# Side-chain swaps in a nanobody against an IS110 family transposase

The target is an IS110 family transposase from Eubacteriales, possibly a single domain of it.

Target sequence: MIKENFIYVGIDLHKETHTAVMIDCYNQKLGEITFPNRPADFPKLVTKVKKCNTDGKEVVYGLENAYGYGRALAVWLIDKGYLVKDVNTAISHRQAKHRGAMYRKSDSDDVEAIALATLNMLDKLPNACPNDAY

Starting nanobody, numbered sequentially like the target: QVQLVETGGGLVQAGGSLRLSCATSGFDIDDRNLGWYRQAPGKERELVASIRVNGKTNYADSVKGRFTISRDNAKNTISLEMNSLKPDDTAVYYCNIVRLGYIRPRNWGQGTQVTVSS

Here is the predicted structure of the unmutated complex.
């Protein structure tokens, strides 16, 4: 896989809200957004990603816990034909440690680690299949 | 959900032309790489033309210079203009979202038959 052809969207999934960070293949932050965990608000994510994707690259969404609080978002993205990857919690914790999470005392370090994991492990991460779990 | 409906196929004499159209629904195409595939009997489905979000196109060597892919993001349609058709172009033609590299697309339409007689 040619990593330069993608932008990477890491999403930290919570009961009431989700936070997404967009990065390029050089780990440069392109933007971020927090939005409610409600289907009516999911288009806000895609709108923000389109604004950050000025070069027309393919988008990869990396979701931690796509089978829990993120299930509705994962299903919605897959139904829209987006590429959605399942980010293992152990992988995201390792990426947070490497980014120097001890220098930053905020939840944004978690979402940046998910984005970085999606970039670094693009060819190894499984596709999210939340509907198959039922 | 991604839905794709291919039209514009038919029977045509060698050297003739056809224009294929793909109506999409369930998603917007403005942020997708898109393409046309074809499948001849007993053969694997192959990508013959693609168009990226930024408008860059790519063609299989077998159709280069004869086929032209285009997109209309406002109408959610993809087109394939096929000129100088050959019997070897006979196939069922499909549109889809193009995944870069070895990732195969999933949500196929029924396709449109193109038959080129000599």
């Amino acid at each position: 896989m040619i990593k330069e052809n993608f932008i990477y969207v890491g999403i930290d999934l919570h009961k009431e809200t989700h936070t997404a960070v967009m990065i390029d293949c050089y780990n440069q932050k392109l933007g971020e957004i927090t939005f409610p965990n409600r289907p009516a608000d999911f288009p806000k994510l895609v709108t923000k990603v389109k604004k950050c994707n000025t070069d027309g690259k393919e988008v990869v969404y990396g979701l931690e816990n796509a089978y829990g609080y993120g299930r509705a978002l994962a299903v919605w993205l897959i139904d829209k034909g987006y590429l959605v990857k399942d980010v293992n919690t152990a992988i995201s914790h390792r990426q947070a440690k490497h980014r120097g999470a001890m220098y930053r005392k905020s939840d944004s370090d978690d979402v940046e680690a998910i984005a970085l994991a999606t970039l670094n492990m693009l060819d190894k991460l499984p596709n999210a299949c939340p509907n198959d779990a039922y | 959900q991604v839905q794709l409906v291919e039209t514009g196929g038919g029977l045509v004499q060698a050297g003739g032309s056809l224009r294929l159209s793909c109506a999409t629904s369930g998603f917007d195409i403005d942020d997708r790489n898109l393409g046309w595939y074809r499948q001849a009997p007993g053969k694997e489905r192959e990508l013959v033309a693609s168009i990226r979000v930024n408008g860059k196109t790519n063609y299989a060597d077998s159709v280069k210079g004869r086929f032209t892919i285009s997109r209309d993001n406002a109408k959610n349609t993809i087109s394939l203009e096929m000129n100088s058709l050959k019997p070897d172009d006979t196939a069922v033609y499909y549109c889809n979202i193009v995944r870069l590299g070895y990732i195969r697309p999933r949500n196929w339409g029924q396709g449109t038959q193109v038959t080129v007689s000599s």

All structures and outcomes here are computed, with a prediction rather than an experiment deciding each comparison.

## The CDR1 and CDR3 loops

Step 1 puts threonine in place of Arg32 in the binder's CDR1 and arginine in place of Tyr102 in CDR3. The variant underperforms the start in silico. Neither design has a reliable pose, so contacts cannot explain the difference.

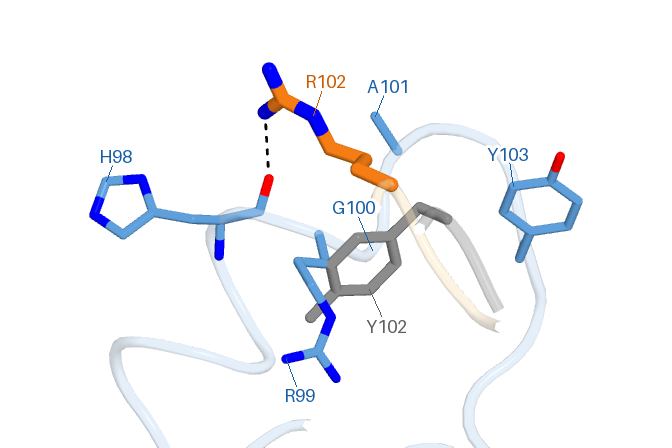
Arginine in place of Tyr102 near target His98, Arg99 and Tyr103, with the old binder overlaid on the new pose (old side chain gray, new orange, target blue). Only one of the repeated predictions is pictured each time, with dashes for its possible hydrogen bonds; the text goes by what most predictions agree on, which may be fewer bonds.

With glutamate in place of CDR1 Asn33 in step 2, predicted affinity falls. The swap adds a negative charge, but the placement remains too uncertain to identify a cause.

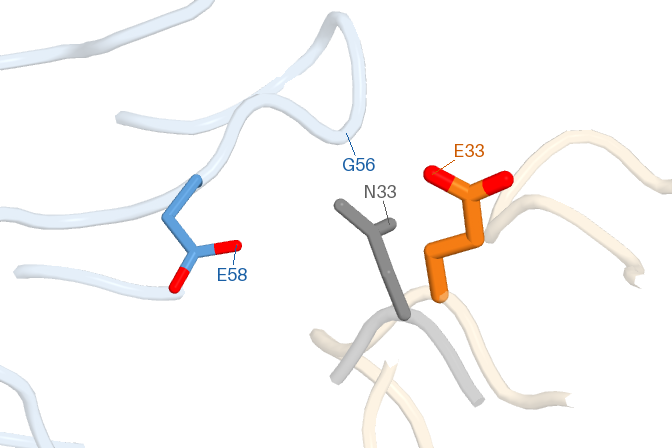
Glutamate in place of Asn33, with target Gly56 and Glu58.

Step 3, leucine in place of CDR3 Arg99, is predicted to be deleterious. Trading this charge for a hydrophobic group leaves the pose unresolved, and the starting design is retained.

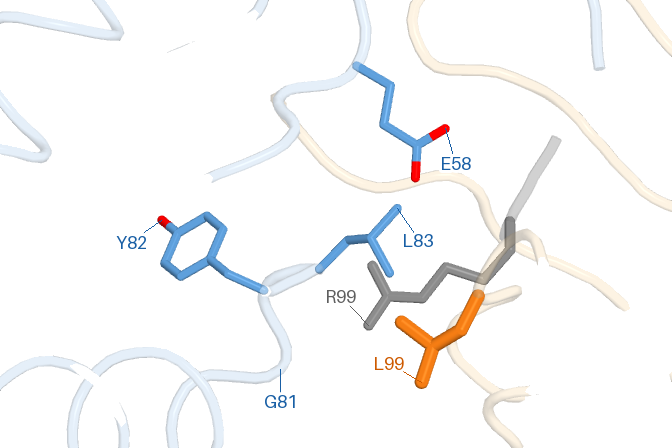
Leucine in place of Arg99, with target Glu58, Gly81, Tyr82 and Leu83.

Lysine in place of Arg32 in step 4 is superior by the score and gives the best design so far. A credible pose now appears, in which Lys32 hydrogen-bonds to the backbone of target Lys80 and rests against target Gly81 and Tyr82. Both side chains are positive, so lysine's slimmer tip may simply fit this loop better.

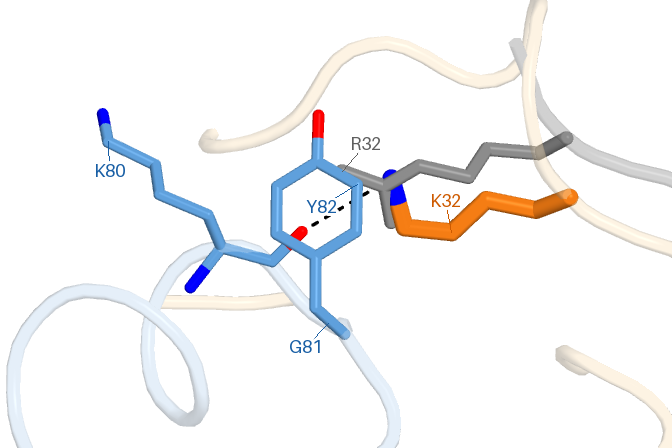
Lysine in place of Arg32, with target Lys80, Gly81 and Tyr82.

Step 5 combines tryptophan in place of Gly26 in CDR1 with serine in place of Ile97 in CDR3. Predicted affinity falls sharply, and the pair is discarded. Gly26 grazes target Asp79 and Lys80, and Ile97 lies against target Gly81, whereas the variant has no dependable pose. Added bulk, lost packing or both could be responsible.

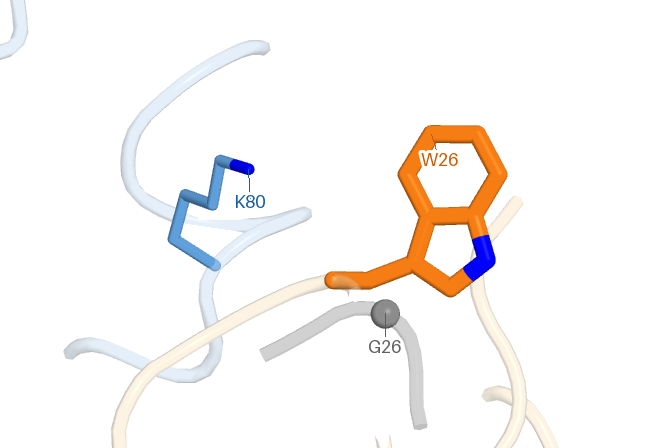
Tryptophan in place of Gly26, with target Lys80.

In step 6, tyrosine in place of Asn33 accompanies tyrosine in place of CDR3 Arg104. This variant greatly outperforms the best design so far in silico and replaces it. Asn33's hydrogen bond to target Glu58 gives way to packing by the tyrosine, while position 104 has no persistent contact before or after.

CDR2 also gains contacts: Arg52 forms a salt bridge with target Glu58 and meets target Asn5, and Val53 packs against target Lys57. These may underlie the gain, but neither swap can be credited alone.

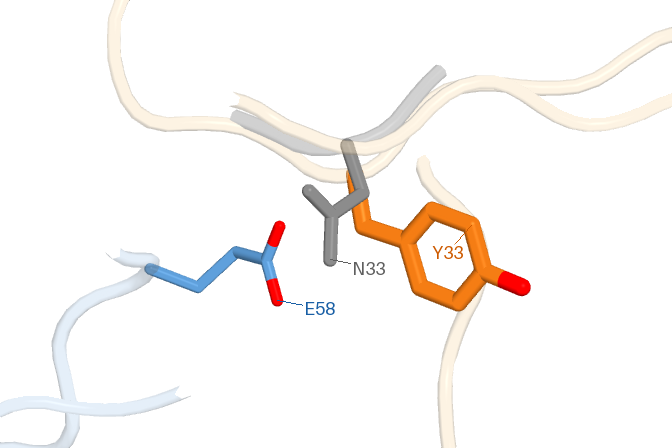
Tyrosine in place of Asn33, with target Glu58.

## Around the target's Lys80–Leu83 segment

Step 7 introduces leucine in place of Arg99 and glycine in place of Leu100, both in CDR3. The pair is predicted to be roughly neutral and is not adopted. Arg99's hydrogen bond to the backbone of target Gly81 is lost, and Leu99 only brushes target Met1, Gly81 and Leu83. Position 100 goes from packing against target Met1 and Phe6 to skimming Met1. The thinner contacts do not explain the level result.

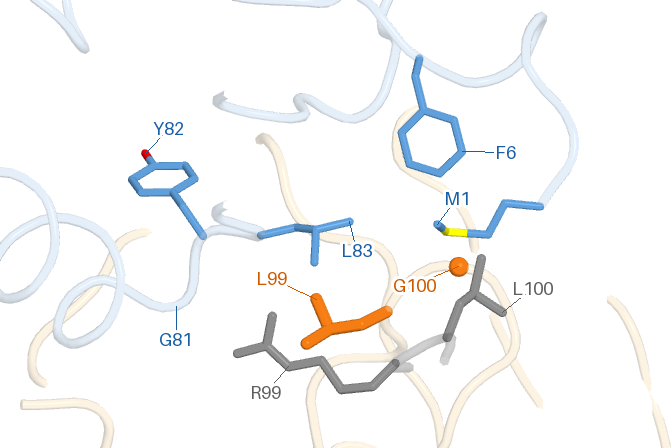
Leucine in place of Arg99 and glycine in place of Leu100, with target Met1, Phe6, Gly81, Tyr82 and Leu83.

Arginine in place of Lys32 and tyrosine in place of Arg99 make step 8, which is far inferior by the score. Arg32 actually adds hydrogen bonds to target Gly81 and Tyr82, but Tyr99 loses the bond to Gly81 and makes only glancing contact.

Elsewhere, framework Val2 exchanges its backbone hydrogen bond with target Asp79 for packing against target Lys80, which the binder's Phe27 leaves. CDR3 Arg106 gains packing with target Ile78 and a salt bridge with Asp79. The new contacts evidently fail to compensate, and neither swap is kept.

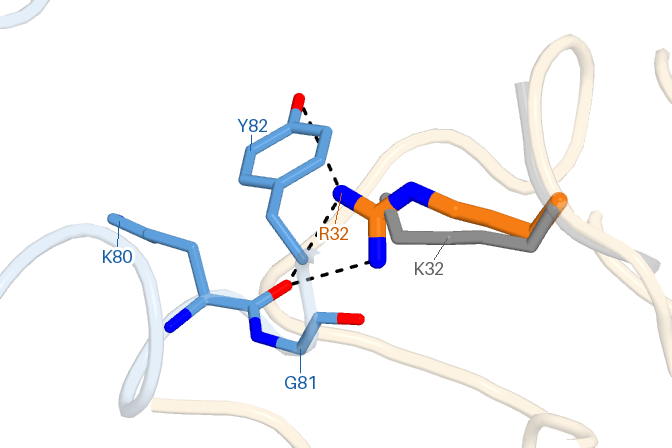
Arginine in place of Lys32, with target Lys80, Gly81 and Tyr82.

Step 9 makes one swap, serine in place of Ile97, and predicted affinity falls. The small polar side chain loses isoleucine's contact with target Gly81, the pose shifts, and Val2's backbone bond to target Asp79 disappears. Because glycine has no side chain, a bulky nonpolar partner may be needed to reach it. Ile97 stays.

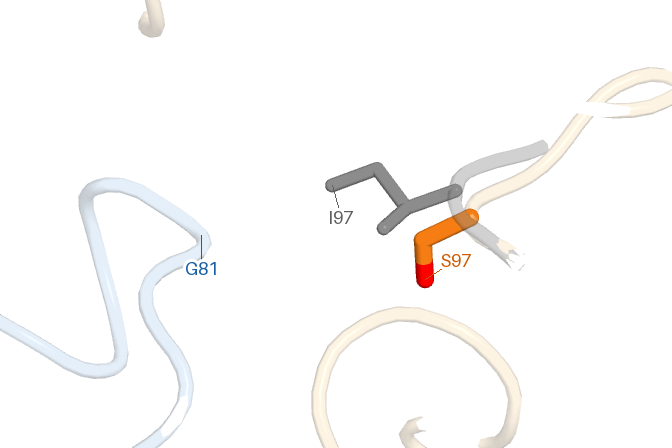
Serine in place of Ile97, with target Gly81.

With leucine in place of Phe27 and tryptophan in place of Tyr33, both in CDR1, step 10 underperforms heavily in silico and is set aside. Trp33 packs against target Glu58 as tyrosine does. Leu27, however, only skims target Lys80 and Gly81, and Val2's backbone bond is lost. Phenylalanine's flat ring may cover the hydrocarbon stem of Lys80 better, although Trp33 could share the blame.

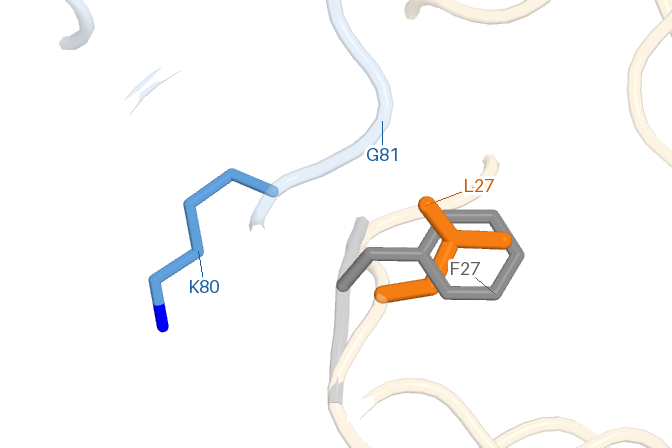
Leucine in place of Phe27, with target Lys80 and Gly81.

Step 11 pairs leucine in place of Arg99 with serine in place of Gly101 in CDR3. Predicted affinity rises strongly, making this the best design so far. Instead of arginine's hydrogen bond to target Gly81, Leu99 packs against target Phe6, Glu58 and Leu83, a largely hydrophobic patch. Leu100 leaves target Met1 and gains Gly81 and Tyr82, while CDR1 Asp31 reaches target Lys50.

Position 101 has no lasting contact as either residue, though serine could restrain the loop. Given steps 3 and 7, any benefit from Leu99 seems to depend on the surrounding binder residues.

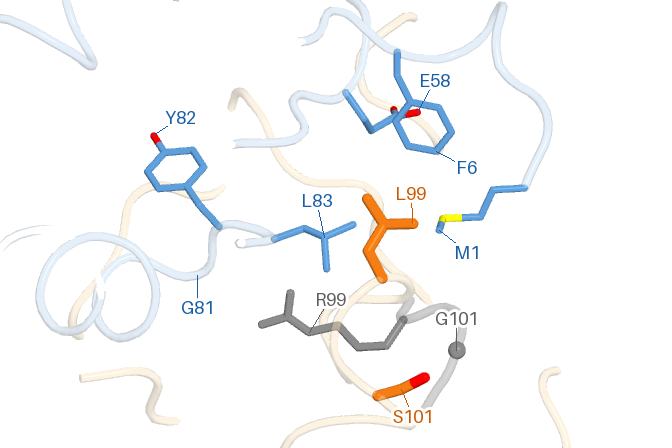
Leucine in place of Arg99 and serine in place of Gly101, with target Met1, Phe6, Glu58, Gly81, Tyr82 and Leu83.

## Around the target's Gly56–Glu58 segment

Step 12, isoleucine in place of CDR2 Val53 with glycine in place of Leu100, is predicted to be strongly deleterious and is dropped. Val53 packs along target Gly56, Lys57 and Glu58 and makes a backbone hydrogen bond to Glu58. Ile53 loses that bond and the Lys57 contact, while Gly100 gives up leucine's packing against target Gly81, Tyr82 and Leu83.

Val2's backbone bond also goes, as does packing of Arg52 against target Glu58 and of Leu99 against target Phe6. The two swaps appear to loosen a broad area.

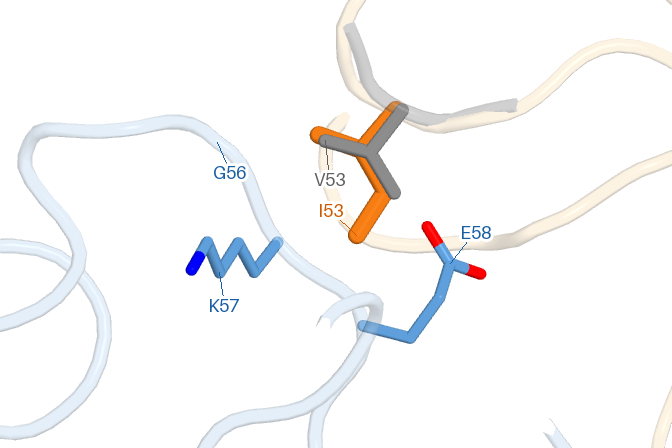
Isoleucine in place of Val53, with target Gly56, Lys57 and Glu58.

Isoleucine in place of Lys32 and tryptophan in place of Val53, in step 13, give a design far inferior by the score, which is not retained. No trustworthy pose remains. Isoleucine's side chain cannot reproduce lysine's hydrogen bond to target Lys80, and tryptophan may be too large to lie along target Gly56–Glu58.

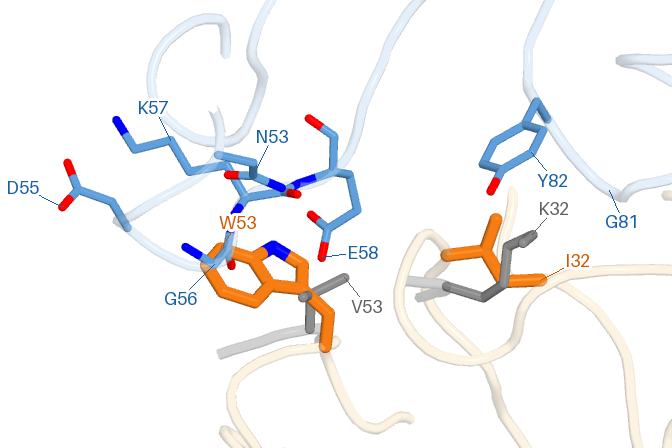
Isoleucine in place of Lys32 and tryptophan in place of Val53, overlaid on the earlier design's pose, with target Gly56, Lys57, Glu58, Gly81 and Tyr82.

## CDR3 and the target's C-terminal loop

In step 14, valine in place of Tyr33 joins serine in place of Arg106. Predicted affinity falls, so both are left out. Val33 still packs against target Glu58. Arg106 hydrogen-bonds to the backbone of target Ala133 and lies against Ala133 and Tyr134, but serine, probably too short, makes no stable contact. Asp31 also loses its packing against target Lys50, and Arg52 against target Asn5 and Glu58.

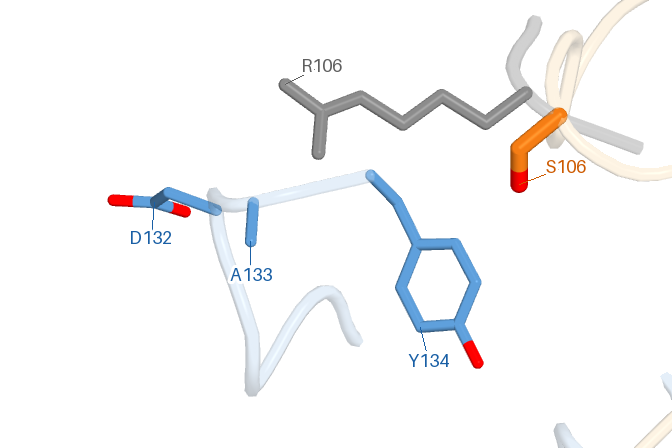
Serine in place of Arg106, with target Asp132, Ala133 and Tyr134.

Step 15 uses tyrosine in place of Leu99 and glycine in place of Arg106, and underperforms the best design so far in silico. Tyr99 keeps only target Leu83 among leucine's three partners, suggesting a poorer fit for the ring, and Gly106 loses hold of the target's C-terminal loop. Leu100 releases target Gly81 and Tyr82, and Asp31 stops packing against target Lys50. Neither swap carries forward.

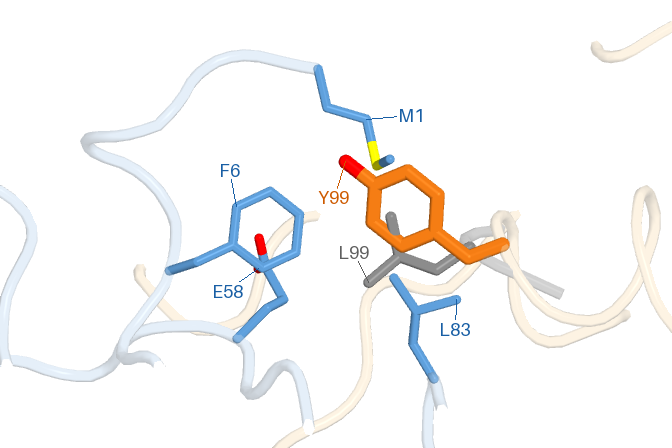
Tyrosine in place of Leu99, with target Met1, Phe6, Glu58 and Leu83.

Step 16, leucine in place of Phe27 with serine in place of Tyr104, is predicted to be deleterious. Leu27 again merely brushes target Lys80 and Gly81. In the best design so far, Tyr104 packs against target Ile78 and Tyr134 and hydrogen-bonds to the backbone of target Ala128. Serine keeps none of this, plausibly for lack of reach. The backbone bonds from Val2 to target Asp79 and from Arg106 to target Ala133 also vanish, along with Leu100's packing against target Tyr82.

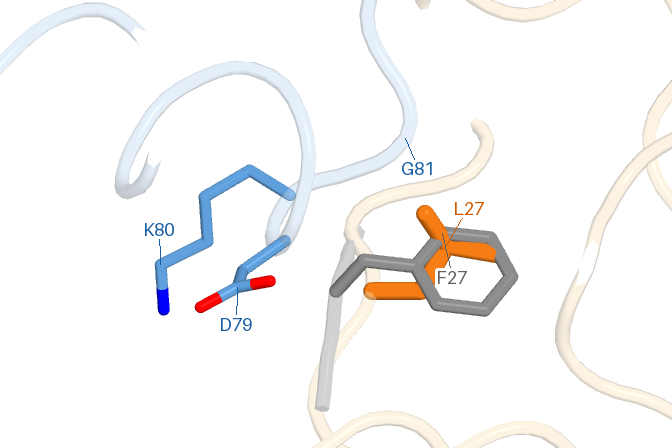
Leucine in place of Phe27, with target Asp79, Lys80 and Gly81.

## The interface as a whole

The best design overall comes from step 11 and carries Lys32, Tyr33, Leu99, Ser101 and Tyr104. It far outperforms the start in silico, and its interface is predicted with confidence.

Final sequence: QVQLVETGGGLVQAGGSLRLSCATSGFDIDDKYLGWYRQAPGKERELVASIRVNGKTNYADSVKGRFTISRDNAKNTISLEMNSLKPDDTAVYYCNIVLLSYIYPRNWGQGTQVTVSS

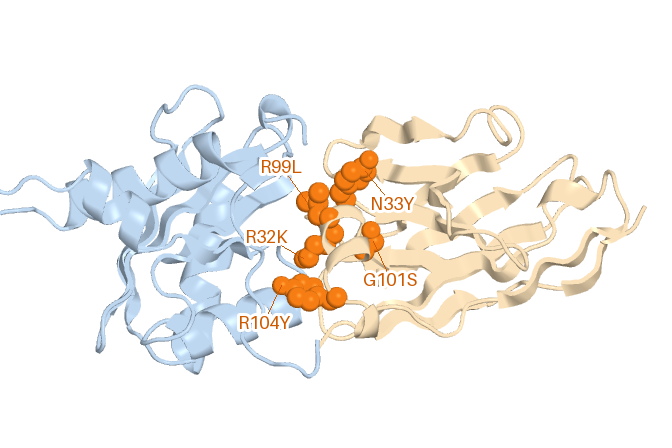
The final complex, with the target pale blue, the binder pale orange and side chains that differ from the start as orange spheres.

The predictions favor close coverage of the target's Asp79–Leu83 segment. The binder supplies lysine at 32 for a hydrogen bond to the target backbone, an aromatic ring at 27, and branched hydrophobic side chains at 97, 99 and 100, with Ser101 alongside. Several inferior variants lose the backbone bond between binder Val2 and target Asp79.

Around target Glu58, the favored design has Tyr33 for packing, positive Arg52 for a salt bridge and compact Val53. Its acidic Asp28 and Asp30 pair with target Lys50, and its long, hydrogen-bonding Tyr104 and Arg106 reach the target's C-terminal loop.

The predictions disfavor arginine at binder position 32 and serine at 97, each compared through a single swap. With less certainty, because the swaps come in pairs, they argue against enlarging residues 26 or 53, placing leucine at 27 or tyrosine at 99, and shortening residues 100, 104 or 106.